User: What stands out on this target, a DUF1653 domain-containing protein from Bacteria, is a glutamate second from the end of the chain, sitting beside the closing leucine. The sequence may be one domain of a larger protein.
Target sequence: MNKGDDKPNYPAAGVYEHYKSAPTDRRYYQVLGTARHTETDEALVVYVPLYVTPEHTGLRLQVRPLAMFCETVQHNGKTIPRFQYIGPEL
The binder is a 76-residue minibinder, and this is the first parent sequence.
Starting binder sequence: SEEEEERLRREQKRALERILRNFRKVARMYERERRERRRRRGEGGKETEEDLEILEEYLQVQEAIRYIEREIAKLS

The predicted pose of the binder on its target:
């Protein structure tokens, strides 16, 4: 019997918040989708940080391995997502 | 084709517009935080290092907004 859901569980496109985000340094990321590396077949989450730094002006397009994007962390005694889904927009 | 290229350009523009909206929301978050901190400090209160960090973040986000607006204009 096929379970009908053999597709990878890719993160939804939309906005995510990093667990270290703070009012003084907000760490939001807009996920555009998940790409496949043509040489290694690795799944990579593609996103734009919704912040800039003096060293990196303009928009930055970044990638993160799927497992690393979806992992959880220990923070203040709780297990939480490293990147928490907020919604399609802030 | 010409039709496919125009479709891709429209998709690129829409993606940038979504990013722009989110950056504007981040800017508003910093504006609200700055107002709340001014209120908590009250008259005569000194700005802290955190107040200055928030101002710097806000100004950087505003610069990013201007950059994105220029990129969208190129696609119009």
């Amino acid at each position: 019997m096929n379970k009908g859901d053999d597709k990878p569980n890719y993160p939804a496109a939309g906005v995510y918040e990093h667990y270290k985000s703070a009012p003084t340094d907000r760490r939001y990321y807009q996920v555009l989708g998940t790409a496949r590396h043509t040489e290694t077949d690795e799944a990579l989450v593609v996103y734009v940080p919704l912040y800039v730094t003096p060293e990196h002006t303009g928009l930055r397009l970044q990638v993160r391995p799927l497992a690393m994007f979806c992992e959880t962390v220990q923070h203040n005694g709780k297990t939480i997502p490293r990147f928490q889904y907020i919604g399609p927009e802030l | 084709s010409e039709e496919e290229e125009e479709r891709l350009r429209r998709e690129q523009k829409r993606a940038l517009e979504r990013i722009l909206r989110n950056f504007r929301k981040v800017a508003r978050m910093y504006e609200r935080e700055r107002r709340e901190r001014r209120r908590r400090r009250g008259e005569g209160g000194k700005e802290t290092e955190e107040d200055l960090e928030i101002l710097e973040e806000y100004l950087q986000v505003q610069e990013a907004i201007r950059y994105i607006e220029r990129e969208i204009a190129k696609l119009s």
What holds the two together?

Reply: These effects are what a structure prediction model expects, and real binding may differ. In the modelled complex, the target's E89 forms salt bridges with the binder's R21 and K25 on helix 1. Nearby, the binder's N22 hydrogen-bonds to the target's Q30 and to the backbone of L90. The binder's F23 packs against the target's L50, Y51 and L59. Helix 2 lies along the target's loops, with I54 against T24 and Y67 against G58 and L59.

User: Take I19L with V26F, both on helix 1. How does this pair change affinity for the target?

Reply: Probably lowers it, by a lot. In the parent sequence, I19 packs on the target's L59, while V26 lightly touches Y28, L50 and L90. The model cannot place the candidate reliably, so its new contacts are unreadable. Both swaps stay nonpolar; the larger F26 may crowd the site, but the pair cannot be separated.

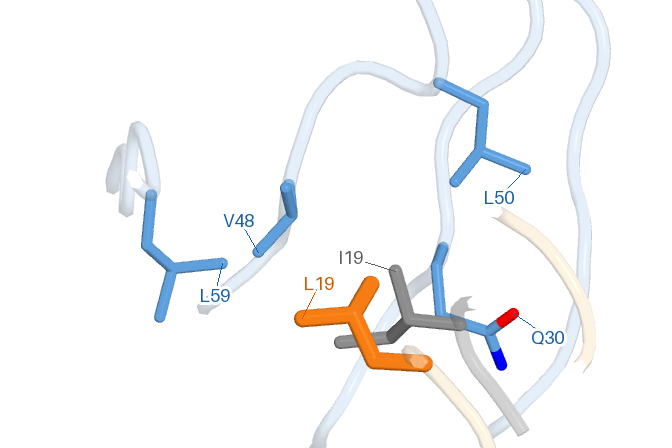
I19L on the binder, old side chain gray and new one orange, beside the target's Q30, V48, L50 and L59 in blue. Throughout, dashed lines are the polar contacts of just the one model drawn; the text follows the consensus of the predictions, so the two can differ.

User: Back to the parent sequence. Kindly let me know what you would expect R18A plus E53V to do to the strength of binding, if anything.

Reply: Probably weaken it greatly. R18 packs on the target's Q30, and A18 only grazes it. E53 has a slight contact with the target's T24, which V53 does not keep. Elsewhere, the binder's F23 loses L59, M29 loses R26, and Y30 loses its hydrogen bond to R26's backbone. The short A18 may give too little support at Q30, though E53V could share the blame.

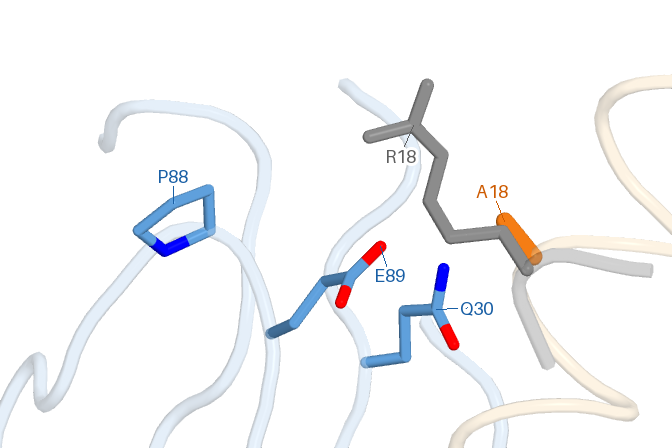
R18A on the binder, with the target's Q30, P88 and E89.

User: If N22Q and E53S went into the parent sequence instead, would the complex with the target be more or less stable?

Reply: Much less stable, by prediction. Q22 still packs on the target's L50 and bonds to L90's backbone, and it now touches E89, but N22's hydrogen bond to Q30 is gone. S53 keeps only the light touch on T24. The binder's E57 gains a salt bridge with the target's R27, while R18 loses Q30. The longer Q22 may not suit both of N22's polar partners at once.

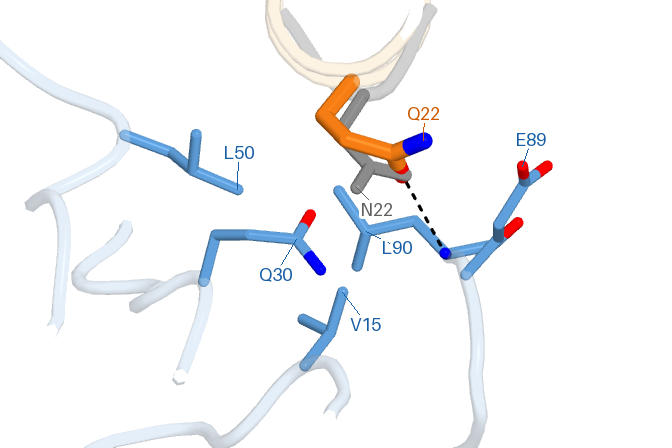
N22Q on the binder, with the target's V15, Q30, L50, E89 and L90.

User: Would E53A with E57P, both on helix 2, likely compromise the hold of the parent sequence on the target?

Reply: Unlikely; the predicted hold stays about the same, and the parent sequence is kept. A53 touches T24 as lightly as E53 did. E57 sits close to the target's D25, an unfavorable pairing of like charges, and P57 only brushes T24. The binder's Y30 gains contact with T24, while R18 loses Q30. Relief from the like charges may offset what is lost.

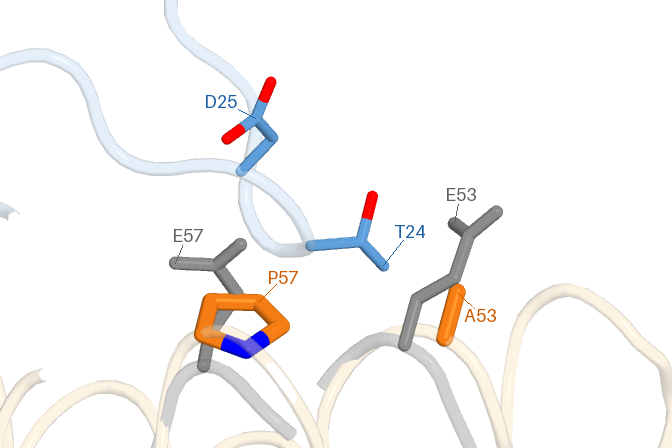
E53A and E57P on the binder, with the target's T24 and D25.

User: Which direction does binding move with N22H and I54V?

Reply: Downward, and far, in the prediction. N22 is the residue bonded to the target's Q30 and to L90's backbone, and I54 packs on T24. No trustworthy placement emerges for either new side chain. H22 is polar but bulkier than N22, so it may not fit the same partners; I54V is a milder change, yet its share is unknown.

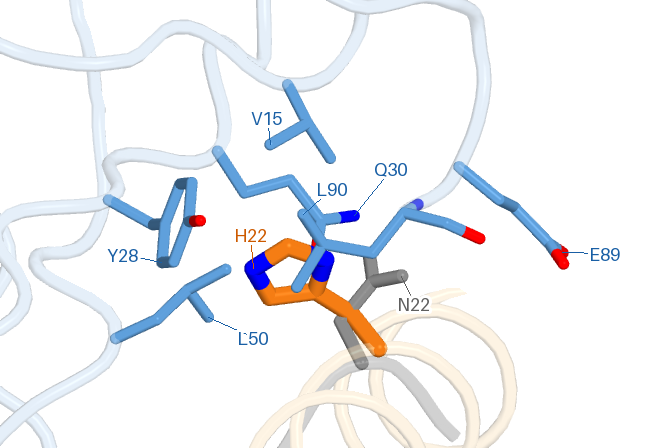
N22H on the binder, laid onto the earlier design's pose, with the target's V15, Y28, Q30, L50, E89 and L90.

User: Suppose position 22 turns greasy: N22L, together with Y30W. How does that change affinity for the target?

Reply: Probably lowers it sharply. L22 could still meet the target's L50, but its side chain cannot hydrogen-bond to Q30 or to L90's backbone. Y30 packs on the target's R26 and bonds to its backbone, and W30 is larger. The candidate's pose is too uncertain to show what replaces these contacts, and either swap might be responsible.

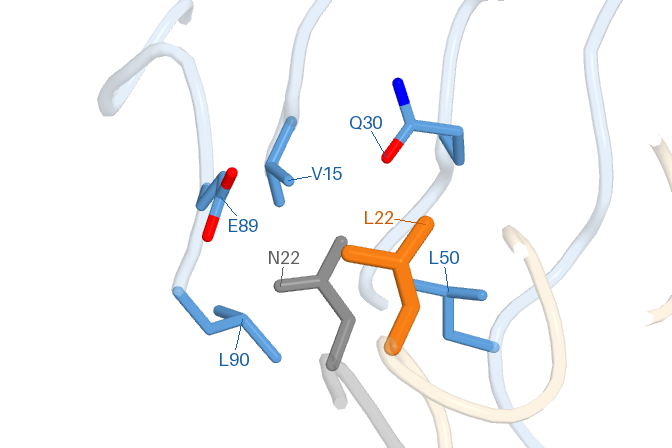
N22L on the binder, with the target's V15, Q30, L50, E89 and L90.

User: Now two aromatic exchanges in the parent sequence, F23Y and Y67F. Kindly let me know what you would expect them to do to the strength of binding, if anything.

Reply: Probably weaken it severely. F23 packs on the target's L50, Y51 and L59, and Y67 on G58 and L59. Both rings survive, but Y23 brings a hydroxyl to a largely greasy patch, and F67 gives one up. That added polarity may be costly at 23. The model offers no dependable pose, so this remains a guess.

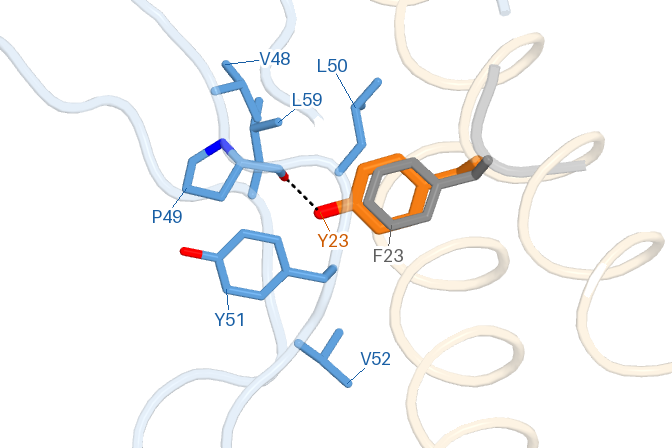
F23Y on the binder, with the target's V48, P49, L50, Y51, V52 and L59.

User: If N22V and E57S went into the parent sequence, would the complex be more or less stable?

Reply: Much less stable, as modelled. V22 has no polar group in its side chain to replace N22's hydrogen bonds to the target's Q30 and L90 backbone. S57 removes the negative charge near the target's D25, which ought to help by itself. Any such benefit is evidently not enough, though the uncertain pose hides the details.

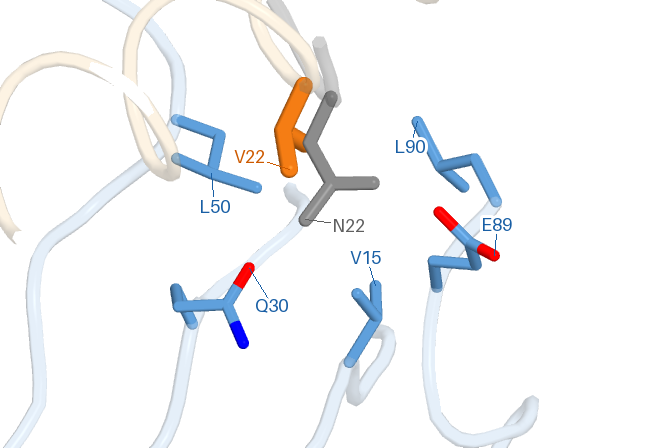
N22V on the binder, with the target's V15, Q30, L50, E89 and L90.

User: Would I19L combined with Y30W likely compromise the hold of the parent sequence on the target?

Reply: Yes, likely compromising it badly, according to the prediction. I19 sits on the target's L59, and Y30 packs on R26 while bonding to its backbone. W30 stays aromatic but is bulkier, and may not fit as Y30 does. L19 is as greasy as I19, so the contacts give no clear reason to fault it. Neither residue is confidently placed in the candidate.

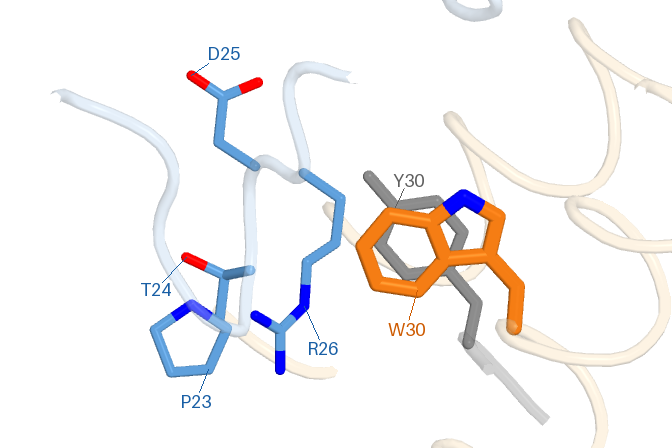
Y30W on the binder, with the target's P23, T24, D25 and R26.

User: Which direction does binding move with F23V and K25S?

Reply: Steeply downward, by prediction. V23 is much smaller than the ring that covers the target's L50, Y51 and L59. S25 lacks the positive charge that K25 pairs with the target's E89, and K25 also packs on L90 and bonds to its backbone. Losing size and charge together plausibly explains the drop, but not how much each swap adds. The new contacts cannot be trusted.

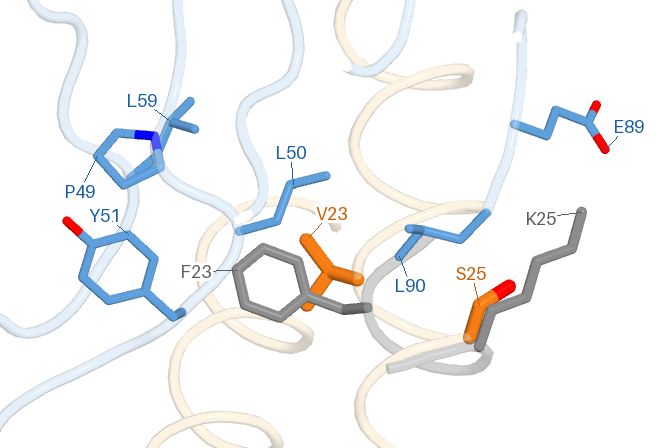
F23V and K25S on the binder, with the target's P49, L50, Y51, L59, E89 and L90.

User: Try larger rings in the parent sequence: I19F with E50Y. How does the pair change affinity for the target?

Reply: Probably lowers it by a wide margin. I19 packs on the target's L59, and E50 on helix 2 packs on T24. Both replacements are bulky aromatics, and there may not be room for them. The model settles on no clear arrangement, so it cannot say which one does the harm.

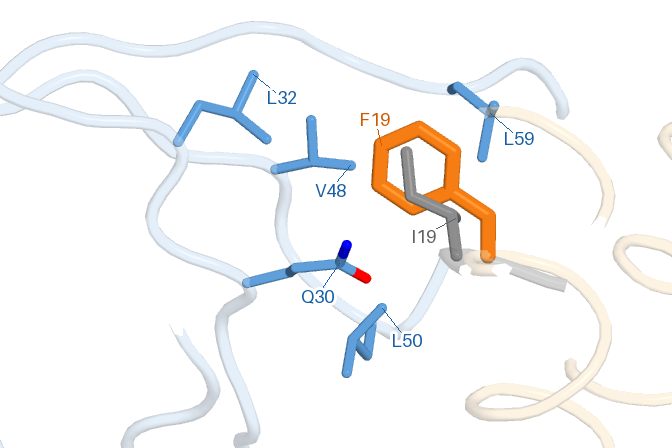
I19F on the binder, with the target's Q30, L32, V48, L50 and L59.

User: Kindly let me know what you would expect E33D and Y67R to do to the strength of binding, if anything.

Reply: Probably weaken it heavily. D33 trades E33's packing on the target's P23 for a salt bridge with R26. R67, however, only skims T57 and G58, where Y67 had packed on G58 and L59. The binder's F23 also loses L59, though I19 gains V48. Replacing a ring with a charged chain beside L59 may cost more than the new salt bridge returns.

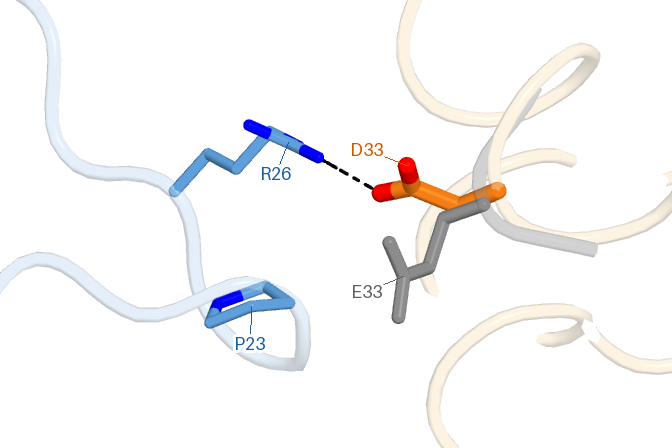
E33D on the binder, with the target's P23 and R26.

User: If M29I and I54V went into the parent sequence, would the complex be more or less stable?

Reply: More stable, by prediction, so both swaps are carried forward. I29 keeps M29's packing on the target's R26, Y28 and L90, and V54 keeps I54's contact with T24. The binder's R18 and E33 loosen from Q30 and P23. Stiffer, more compact side chains may suit these two spots, but the contact list alone does not account for the gain.

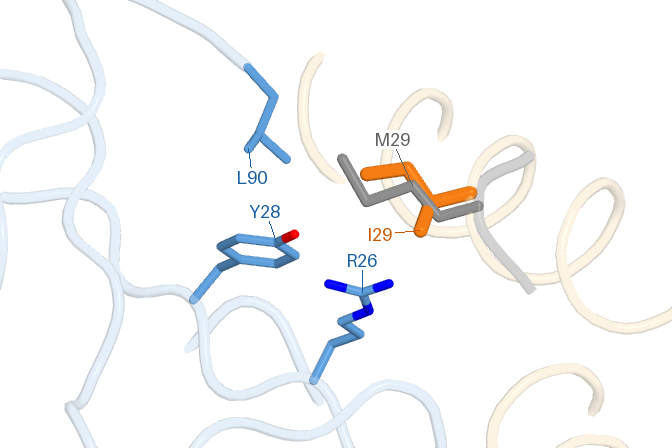
M29I on the binder, with the target's R26, Y28 and L90.

User: The parent sequence now has I29 and V54. Would F23D with E33D likely compromise its hold on the target?

Reply: Yes, likely compromising it severely, in the model's view. D23 would put a negative charge where F23's ring packs on the target's L50, Y51 and L59. E33 now only grazes P23, so less rests on it. Burying charge against greasy residues is a likely reason for the fall, although no reliable pose confirms it.

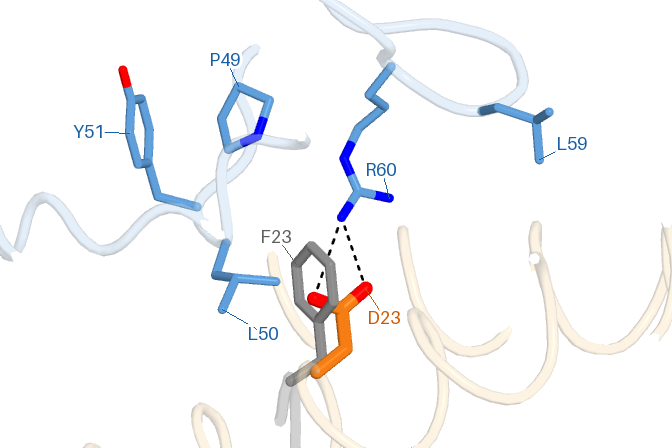
F23D on the binder, with the target's P49, L50, Y51, L59 and R60.

User: Which direction does binding move with F23V and V26Y?

Reply: Far downward, by prediction. V23 again shrinks the side chain facing the target's L50, Y51 and L59. Y26 puts a large ring where V26 makes only light contact with Y28, L50 and L90. A gap at one position and crowding at the other would both hurt, but the pose is too unsure to weigh them.

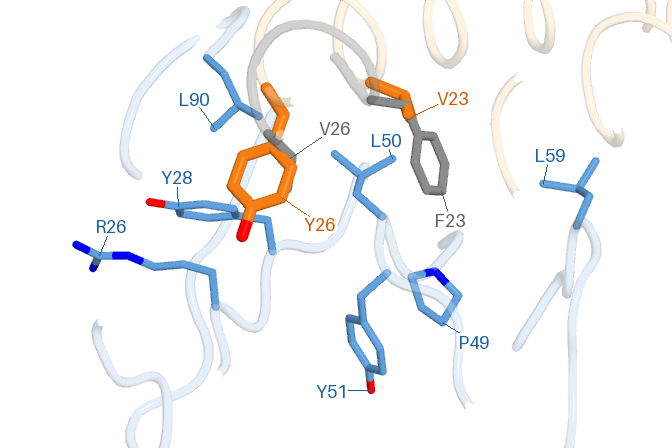
F23V and V26Y on the binder, with the target's R26, Y28, P49, L50, Y51, L59 and L90.

User: A gentler pair for the same parent sequence: V26L and E50D. How does it change affinity for the target?

Reply: Probably leaves it about unchanged, so neither swap is kept. L26 packs on the target's R26 and Y28, more firmly than V26 did, but the binder's I29 gives up Y28. D50 still packs on T24, while the binder's E53 now sits near D25, like charge to like. The gains and losses may simply cancel.

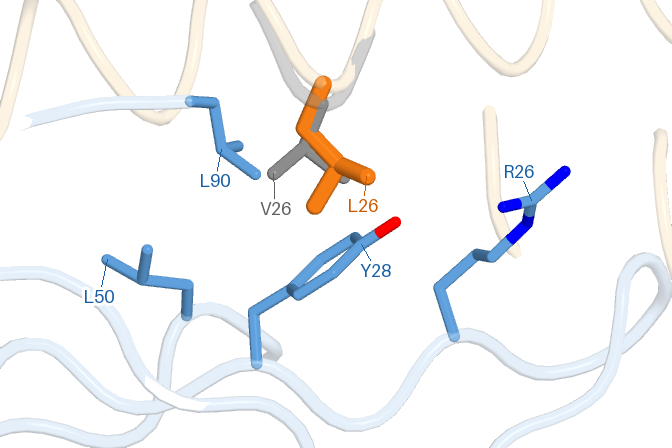
V26L on the binder, with the target's R26, Y28, L50 and L90.

User: Kindly let me know what you would expect R18S and Q60R to do to the strength of binding, if anything.

Reply: Probably strengthen it, and both swaps join the parent sequence. R18 was only grazing the target's Q30; the small, polar S18 hydrogen-bonds to it. On helix 2, Q60 packs on V52, and the longer R60 reaches P54 as well. Each swap adds a contact, which may explain the gain, but their shares are not separated.

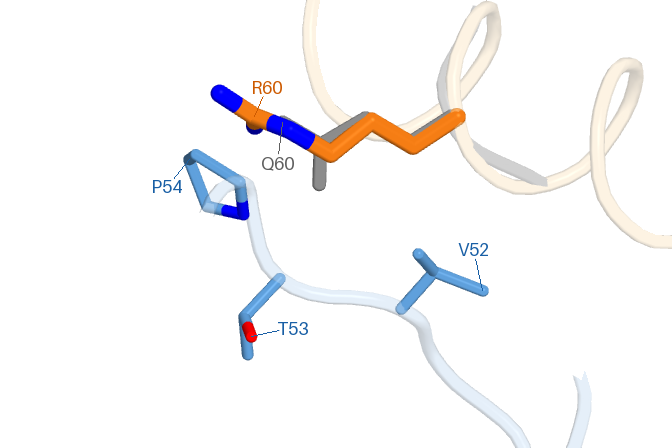
Q60R on the binder, with the target's V52, T53 and P54.

User: Which sequence comes out on top, and what does this target want from a binder?

Reply: The best is the last parent sequence, which carries M29I, I54V, R18S and Q60R and is predicted to bind far better than the start.
Final binder sequence: SEEEEERLRREQKRALESILRNFRKVARIYERERRERRRRRGEGGKETEEDLEVLEEYLRVQEAIRYIEREIAKLS

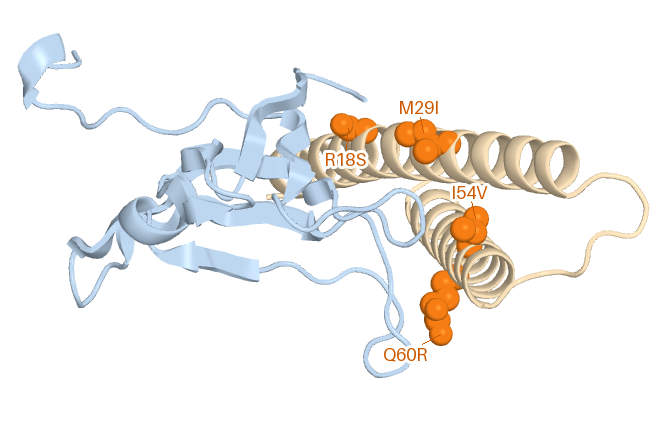
The whole final complex, target pale blue and binder pale orange, with the side chains that differ from the start as orange spheres.

Reply: The predictions favor a greasy core with polar anchors around it. At binder position 23, keep F against the target's L50, Y51 and L59; candidates with Y, V or D there all fall far. At 22, keep N for Q30 and L90's backbone, since those with Q, H, L or V fare no better. Every one of these had a second swap, so the evidence is strong in pattern, not proof.

Keep positive charge at 21 and 25 facing the target's E89, though 21 is never varied and 25 only alongside F23V. Keep I19 and Y67 near L59, and Y30 at R26. Position 26 accepts L in a neutral pair, while candidates with F or Y there do poorly.

Compact, branched I29 and V54 suit the Y28, L90 and T24 region, at least together. A small polar S18 beside Q30 and a long R60 along V52 and P54 also look favorable as a pair. Avoid charge in the greasy patch and bulky rings in tight spots. The binder's E57 still sits near the target's D25, so a side chain without negative charge is worth testing there by itself.